# A minibinder against a Burkholderiaceae universal stress protein

The surface this binder covers lies on a universal stress protein of the UspA family, from Burkholderiaceae. It takes in part of a helix near the start of the target chain, a shorter helical stretch near the end, and neighboring strands and loops. All structures here are computed, and each verdict rests on a predicted interface rather than a measured affinity.

Target sequence, possibly one domain of the protein: MTAIVLAMDGSTYSRHAATWLASTTCLAQPLIVHVVHVSPILGRTGFSAVDFETENREEARVVFESARGLLEGRVSELHEHWLRGNASEEILRFATENAVDLIIVGAKGIGALRSSIIGSVVSKIAAQSTVPALIVNPNDQEG

Starting minibinder, 73 residues: MVYRQKIPEKILEFFAKMPKEGRNARLIFKVRHSPYETMIFFKNILDDYPYVFEMVQNDDGSYELIIRKRKLQ

Predicted starting complex, target first:
């Protein structure tokens, strides 16, 4: 059995990581995948909560739809987790609480593409995680 | 006694057997003790492929050990 956290933000990097995971035959079955998307929380001075909640919910829906399109039928269990808070903190807490074997994240350019919390998340996960982190970068050109 | 931090061999074997599309992937894990012995242990398991090992020390004195496949041709 292999339990995985796949952190996704809808970027091409996170979709590459999901595609790469979907194509593997080398992980011990059953393969349990937790797709995690973390949305930011407004600060106490941010008062457009309804607008942010609606947009965050739509972003999460798109991310999970993409994840299902890539992983459904390729893994034994696929679970979707929409979390709110600091990305590295929520991802690390989730990974520890669920005793996962591996955290998978896409790399570089993530924060520049979206208001995703995966931007600097890789550095913090690497520095603080007791769970191995796999950072997936696409090749120099998209295949 | 290999090292204090347990690293699942199934994850390391998965990384070793990844398709060519994964050659840019990096496996990162935190090593609290014996970073060089840990690196040697992984080199023995990963001996059939040229890997690049990078080590970055964290603020708390632990190390990030980064393993990636070297680009070939």
């Amino acid at each position: 059995m292999t339990a995985i956290v796949l952190a996704m933000d809808g970027s091409t990097y996170s979709r590459h990581a999901a595609t790469w995971l979907a194509s593997t035959t080398c992980l011990a079955q059953p393969l349990i995948v937790h797709v995690v998307h973390v949305s930011p929380i407004l600060g106490r001075t941010g008062f457009s909560a309804v607008d942010f909640e609606t947009e965050n919910r739509e972003e999460a829906r798109v991310v999970f739809e993409s994840a299902r399109g890539l992983l459904e039928g390729r893994v034994s269990e696929l679970h979707e987790h929409w979390l709110r808070g600091n990305a590295s903190e929520e991802i690390l807490r989730f990974a520890t609480e669920n005793a996962v074997d591996l955290i998978i994240v896409g790399a570089k350019g993530i924060g520049a593409l979206r208001s995703s919390i995966i931007g600097s998340v890789v550095s913090k996960i690497a520095a603080q995680s007791t769970v191995p982190a796999l950072i997936v970068n696409p090749n120099d050109q998209e295949g | 006694m290999v090292y204090r931090q347990k690293i699942p061999e199934k994850i390391l074997e998965f990384f070793a057997k990844m398709p060519k599309e994964g050659r840019n992937a990096r496996l990162i894990f935190k090593v609290r003790h014996s970073p060089y012995e840990t690196m040697i242990f992984f080199k023995n398991i990963l001996d059939d492929y040229p890997y690049v090992f990078e080590m970055v020390q964290n603020d708390d004195g632990s190390y990030e050990l980064i393993i990636r496949k070297r680009k070939l041709q």

Swaps are always in the binder, and each mutant is built on and compared with the best design so far. The starting design has no reliably predicted placement on the target.

## The binder's loop and first strand

Mutant 1 carries M18Y and A25G. Its engagement of the target is predicted to wane. Both swaps lie in the loop after the binder's first helix, where one adds an aromatic ring and the other removes a methyl group. The mutant has no dependable placement either, so there are no contacts to explain the drop. The starting design stays.

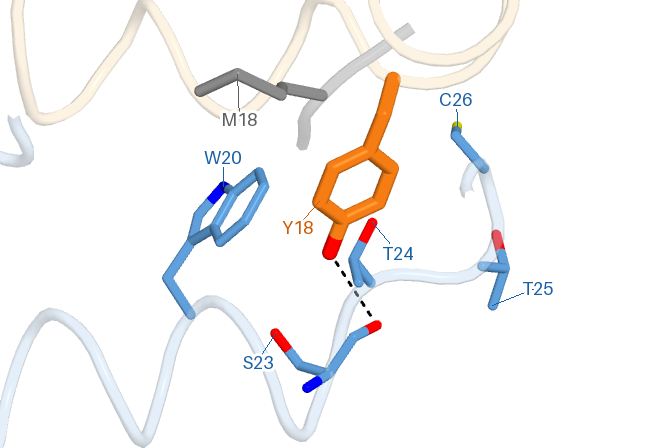
M18Y near target W20, T24 and C26, with the old side chain in gray, the new one in orange and target residues in blue. In every panel, a dashed line is a polar contact in that particular model; the discussion ignores those that don't recur across predictions.

Mutant 2 combines A25Q and E64G. It probably binds less strongly, by prediction, and is dropped. A longer, polar side chain enters the loop, and the third strand receives glycine, which generally makes strands less stable. How the mutant sits on the target remains uncertain.

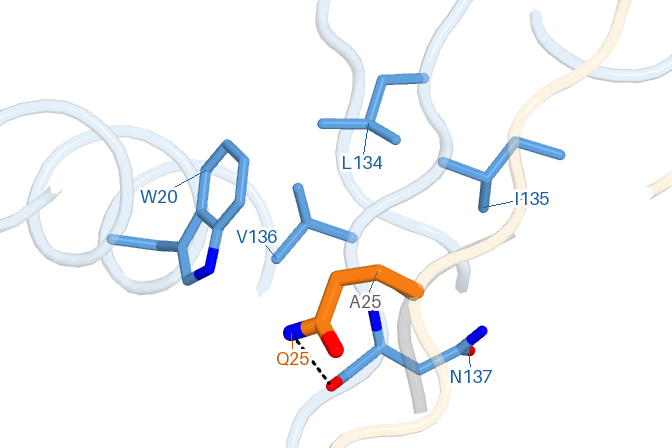
A25Q beside target W20, L134, V136 and N137.

Mutant 3 puts R26L and I28V on the binder: predicted binding is down against the starting design. The first strand loses a positive charge at one position and a little bulk at another. No reliable interface emerges, and neither swap is kept.

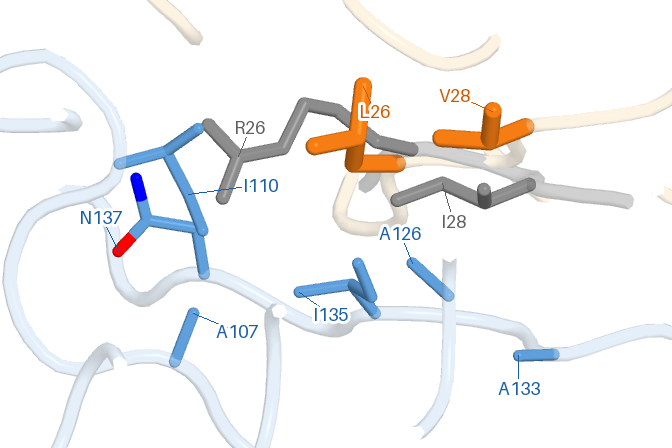
R26L and I28V with target A126, A133, I135 and N137.

## The first helix and its neighbors

For mutant 4, F14I with M18I, the computed binding call is a loss. Isoleucine replaces an aromatic ring in the first helix and a flexible side chain in the loop. Both sites stay hydrophobic but change shape, with no trustworthy contacts to show which matters. The pair is set aside.

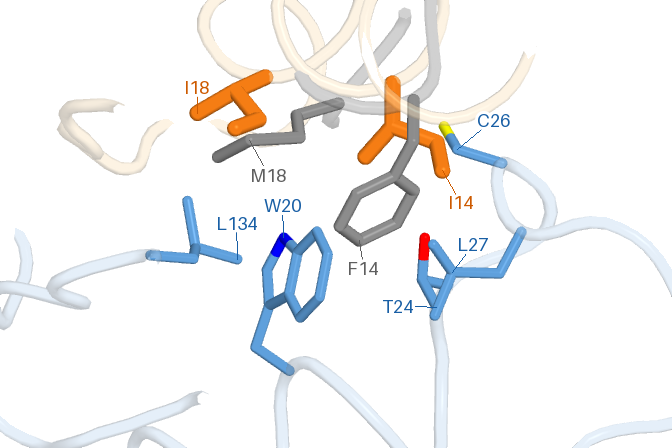
F14I and M18I near target W20, L27 and L134.

Mutant 5 carries I11N and F14K. Its modelled engagement weakens. Hydrophobic side chains on successive turns of the helix become polar or charged, which could cost packing within the binder or against the target. The placement is too uncertain to tell, and the starting design stands.

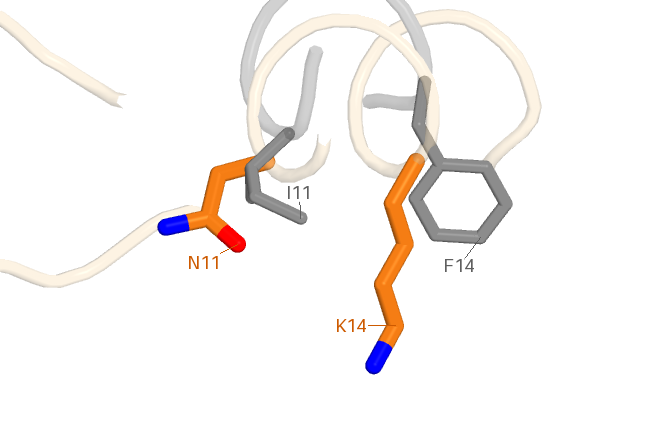
F14K and I11N, with the old binder laid onto the new pose and no target residue close enough to draw.

Mutant 6 combines P8I and R26E. It is expected to bind less strongly and is discarded. The swaps remove a rigid proline early in the helix and reverse a charge on the first strand. With no settled placement, their effects cannot be separated.

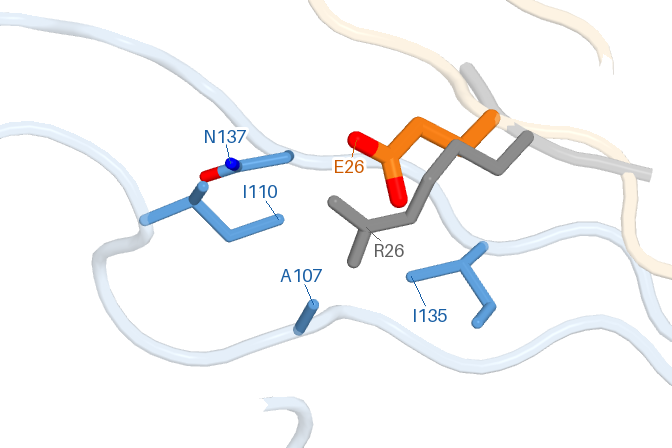
R26E beside target A107, I110, I135 and N137.

Mutant 7 puts K10Q and M18Q on the binder: computed binding falls below that of the starting design. Neutral, polar glutamine replaces a positive charge in the helix and a hydrophobic side chain in the loop. The interface stays undefined, and neither swap goes forward.

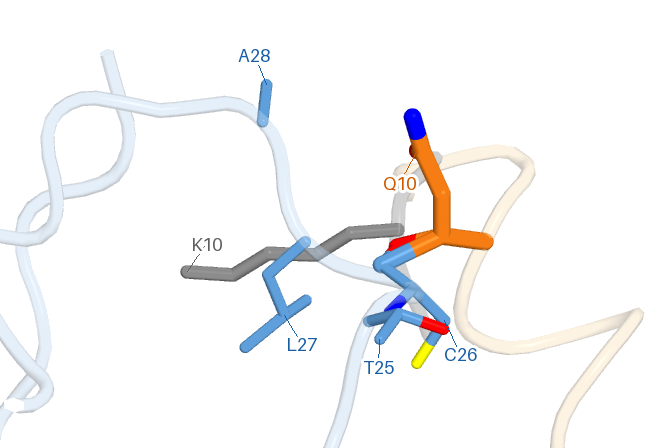
K10Q near target T25, C26, L27 and A28, with the old binder laid onto the new pose.

For mutant 8, I11H with I28V, the predicted call is a loss. The helix gains a polar ring, and the first strand is trimmed as in mutant 3. Both mutants containing I28V fare worse, but each has another swap and neither docks convincingly. This pair is also left behind.

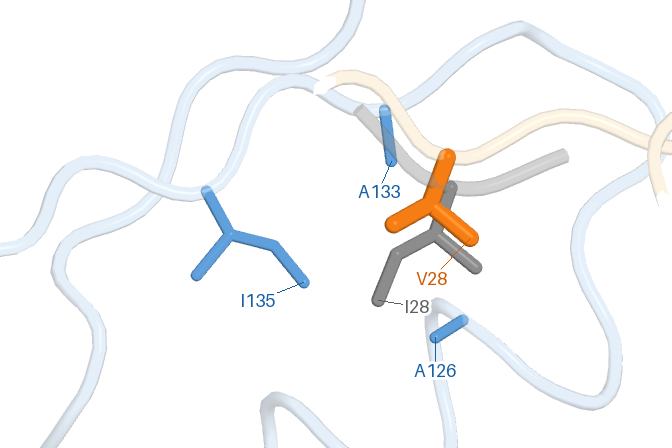
I28V beside target A126, A133 and I135.

Mutant 9 carries L27A and K30N. Engagement is predicted to fade. Both swaps shorten side chains on the first strand, removing hydrophobic bulk and a positive charge. No dependable contacts account for the result, and the starting design remains the best so far.

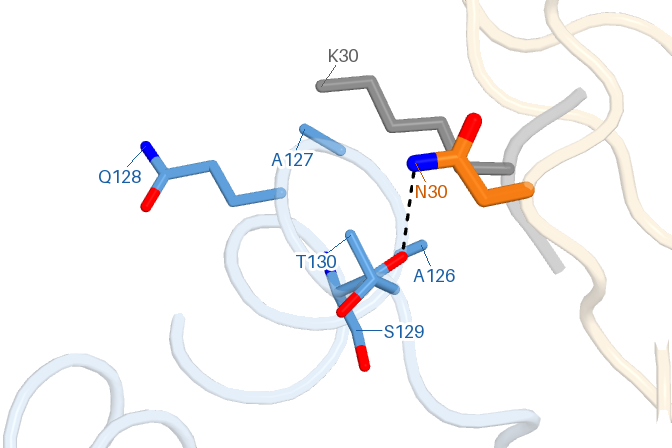
K30N near the target stretch from A126 to T130.

Mutant 10 combines F14D and K71Q. The prediction is that it probably binds less strongly, and it is dropped. A short acid replaces the helix's aromatic ring, while the tail loses a positive charge. Aspartate tends to destabilize the middle of a helix, though the unresolved placement leaves the cause open.

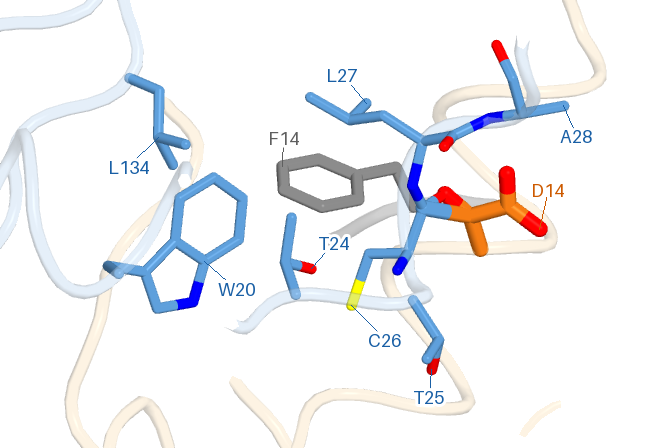
F14D near target W20, T24, C26, L27 and L134.

Mutant 11 puts F14Y and L27M on the binder: expected binding is down against the starting design. These are mild changes, a hydroxyl added to the helix's ring and an unbranched side chain on the first strand. They yield no firm interface and are not retained.

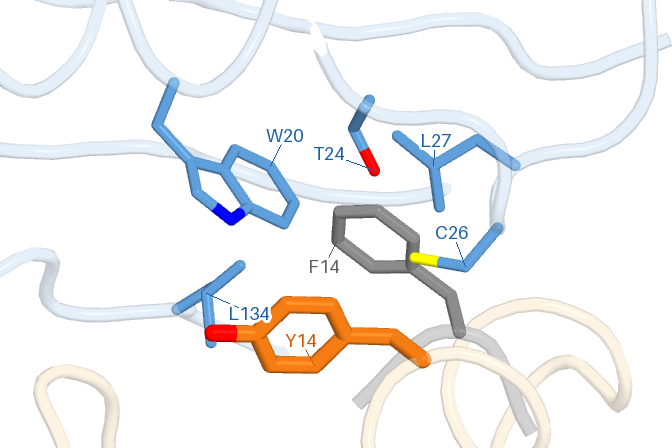
F14Y near target W20, T24, C26, L27 and L134.

## Along the first strand

For mutant 12, G22Y with L27M, the modelled call is a loss, and the pair is discarded. Tyrosine adds bulk and restricts the backbone in the loop leading to the strand. Where the binder rests is still unclear, so contacts offer no explanation.

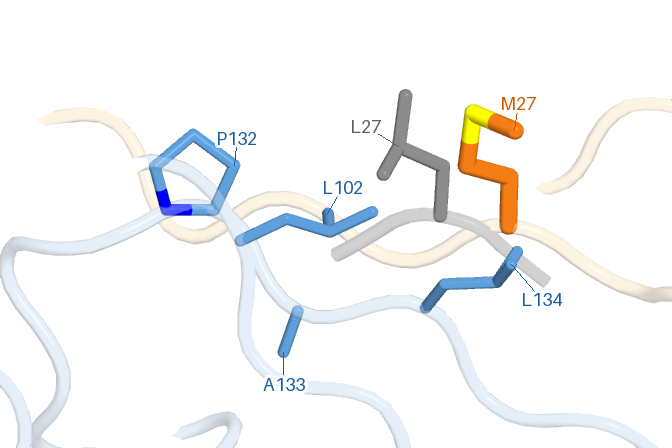
L27M beside target L102, P132, A133 and L134.

Mutant 13 carries R23H and K30L. Its computed engagement declines. The loop and the first strand each give up a long, positively charged side chain. That reduction in charge does not produce a reliable placement, and the starting design stays.

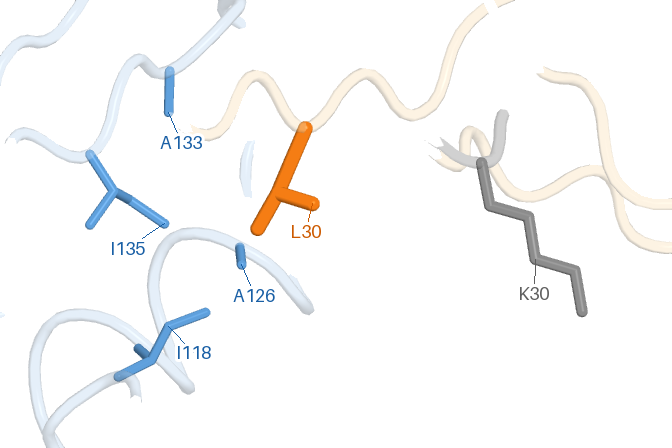
K30L near target I118, A126, A133 and I135, with the old binder laid onto the new pose.

Mutant 14 combines F14L and L27M. It is predicted to bind less strongly and is set aside. The helix and strand positions both remain hydrophobic, and the docking remains uncertain. L27M has now fared worse with several partners, but has never been tried alone.

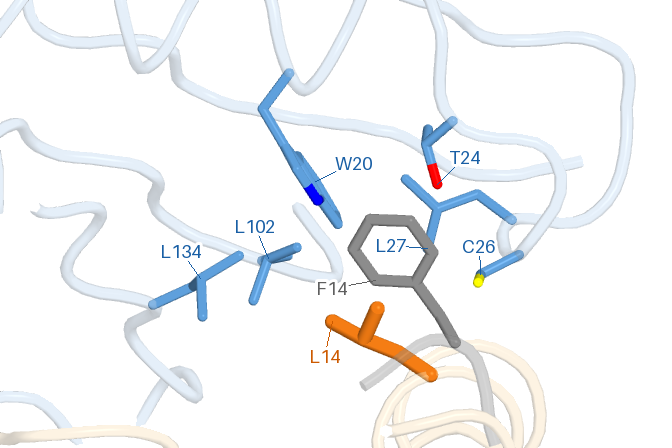
F14L near target W20, L27, L102 and L134.

Mutant 15 puts V2I and R26E on the binder: predicted binding is sharply up, making it the best design so far. The binder now has a well-defined place on the target. Its E26, on the first strand, packs against target I135 and forms a backbone-to-backbone hydrogen bond with it, as paired strands do. Binder I2, near the chain's start, makes no lasting target contact.

R26E is the more obvious suspect, but neither swap is isolated. A backbone bond does not itself require glutamate, and the same swap accompanied a loss with P8I in mutant 6, so any benefit appears to depend on the rest of the binder. Both swaps are carried forward.

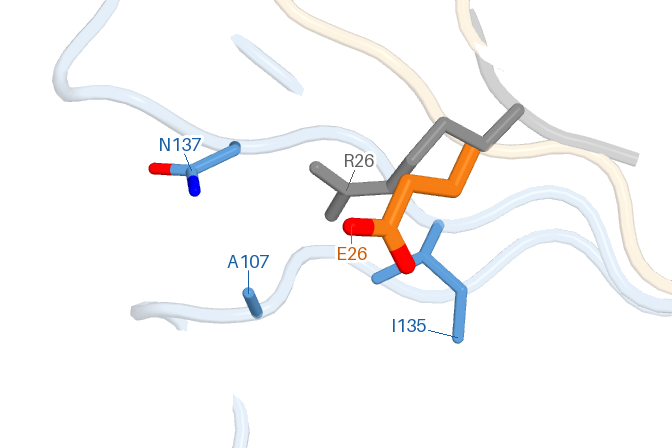
R26E beside target A107, I135 and N137.

## The loop and the third strand

For mutant 16, N24G with E64R, the computed call is a gain over mutant 15. In the loop, binder N24 has a backbone-to-backbone hydrogen bond with target N137 and packs against target D140. G24 instead uses its backbone to hydrogen-bond to D140. On the third strand, R64 rests against target A126, as E64 does. Elsewhere, binder R23 loses touch with target W20, and binder N58 with target A127.

Glycine may let the loop settle more comfortably, or the charge reversal may help, but the contacts do not clearly explain the gain. Both swaps are kept.

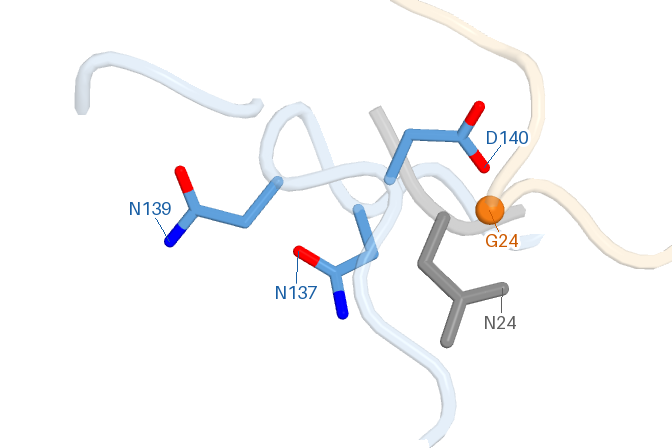
N24G beside target N137, N139 and D140.

Mutant 17 carries M1H and G22N. Its engagement is predicted to intensify over mutant 16. Binder position 1 has no stable target contact before or after. In the loop, G22 only grazes target W20, whereas N22 hydrogen-bonds to the backbone of target Y13 and A17 and packs against target H16. Other contacts appear too: binder E21 meets target H16, binder A25 meets target V136, and the backbone of binder F14 hydrogen-bonds to target W20.

Asparagine's short amide suits bonding to a nearby backbone and plausibly fastens the loop to the target helix, although its effect is not separated from that of M1H. With both swaps, this becomes the best design so far.

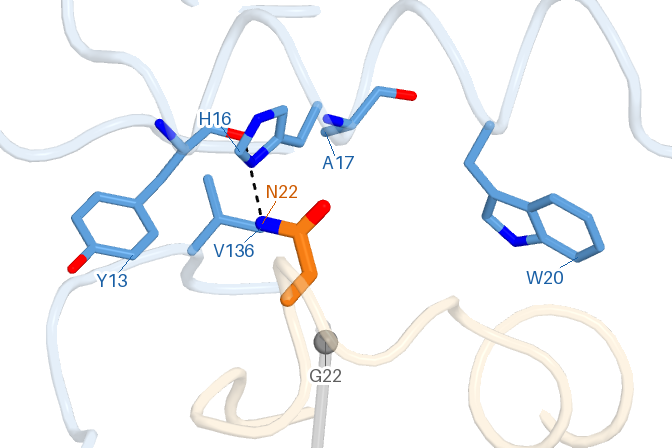
G22N with target Y13, H16, A17, W20 and V136.

## Where the binder's helix meets the target

Mutant 18 combines I7L and F14D. By prediction, it probably binds far less strongly than mutant 17. Binder F14 nestles among target W20, L21, T24, L27, I104 and L134, a largely hydrophobic pocket. D14 touches target W20, T24 and C26 and hydrogen-bonds to T24, but loses the leucines, the isoleucine and the backbone bond to W20. Binder I7 only brushes target M1, while L7 lies against target D101.

The whole binder shifts. Its E13, K17 and M18 lose their contacts with target C26, W20 and L134, respectively. Its K10 and K30 pick up target C26 and S129, and its G24 forms a backbone bond with target N137. The likeliest reading is that a short, charged side chain cannot fill the ring's pocket, though I7L may contribute. Neither swap is kept.

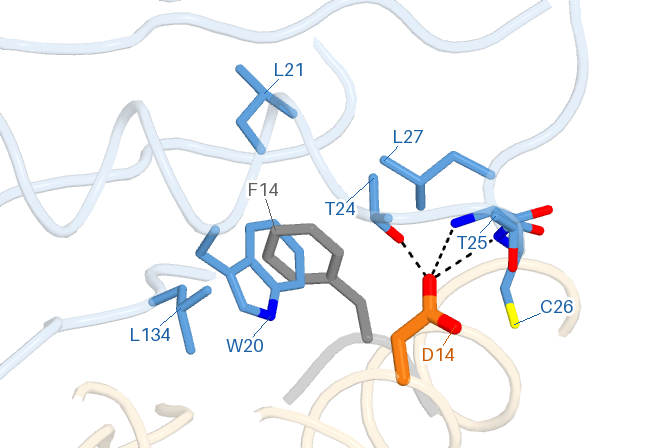
F14D with target W20, L21, T24, C26, L27 and L134.

Mutant 19 puts K10Y and E26Q on the binder: modelled binding is far down against mutant 17. In the helix, binder K10 packs against target A28, while Y10 packs against target L27. On the strand, Q26 preserves E26's backbone bond to target I135. These modest differences do not explain so large a drop. A bulky ring may fit poorly, or the lost charges may matter. Both swaps are dropped.

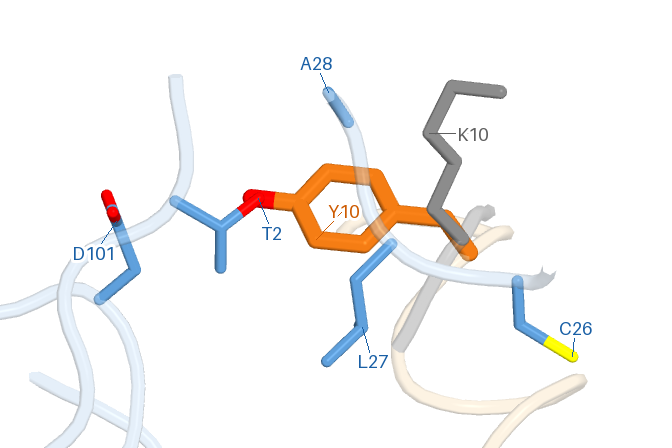
K10Y near target C26, L27, A28 and D101.

## What the target wants from a binder

The best design overall is mutant 17, which carries M1H, V2I, G22N, N24G, R26E and E64R. It has a confidently modelled interface and is predicted to bind far better than the start.

Final sequence: HIYRQKIPEKILEFFAKMPKENRGAELIFKVRHSPYETMIFFKNILDDYPYVFEMVQNDDGSYRLIIRKRKLQ

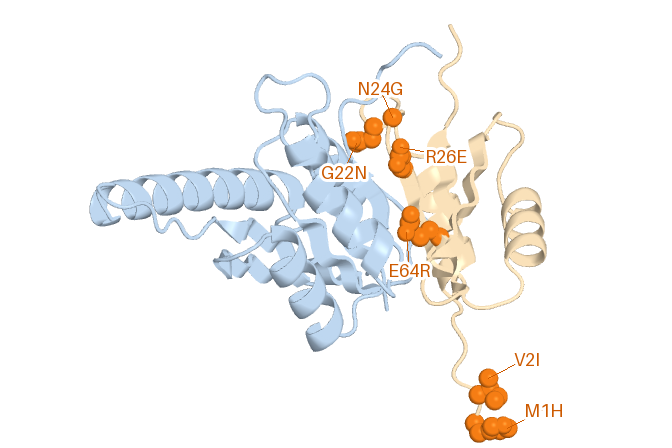
The whole final complex, with the target in pale blue, the binder in pale orange and side chains that differ from the start as orange spheres.

The predictions favor a binder strand running alongside the target's strand, with backbone bonds from binder E26 to target I135 and from binder I28 to target A133. Hydrophobic side chains line this pairing: binder L27 on target L134, I28 on target A126 and F29 on target P132. Binder K30 rests on target T130, and binder R64 on target A126 and A127.

They also favor a large hydrophobic side chain at binder position 14, where phenylalanine fills the pocket between target W20, L21, L27, I104 and L134. Binder F15, K17, M18 and P19 add cover over target W20 and L134. In the loop, the favored combination is a small hydrogen-bonding amide at 22, facing the target helix, with glycine at 24.

The predictions weigh against a charge in place of binder F14, and every replacement tried there came in a mutant that fared worse. They also disfavor exchanging binder K10 and E26 together for tyrosine and glutamine. Since all swaps came in pairs, these preferences describe favored combinations, and each residue's share remains an inference.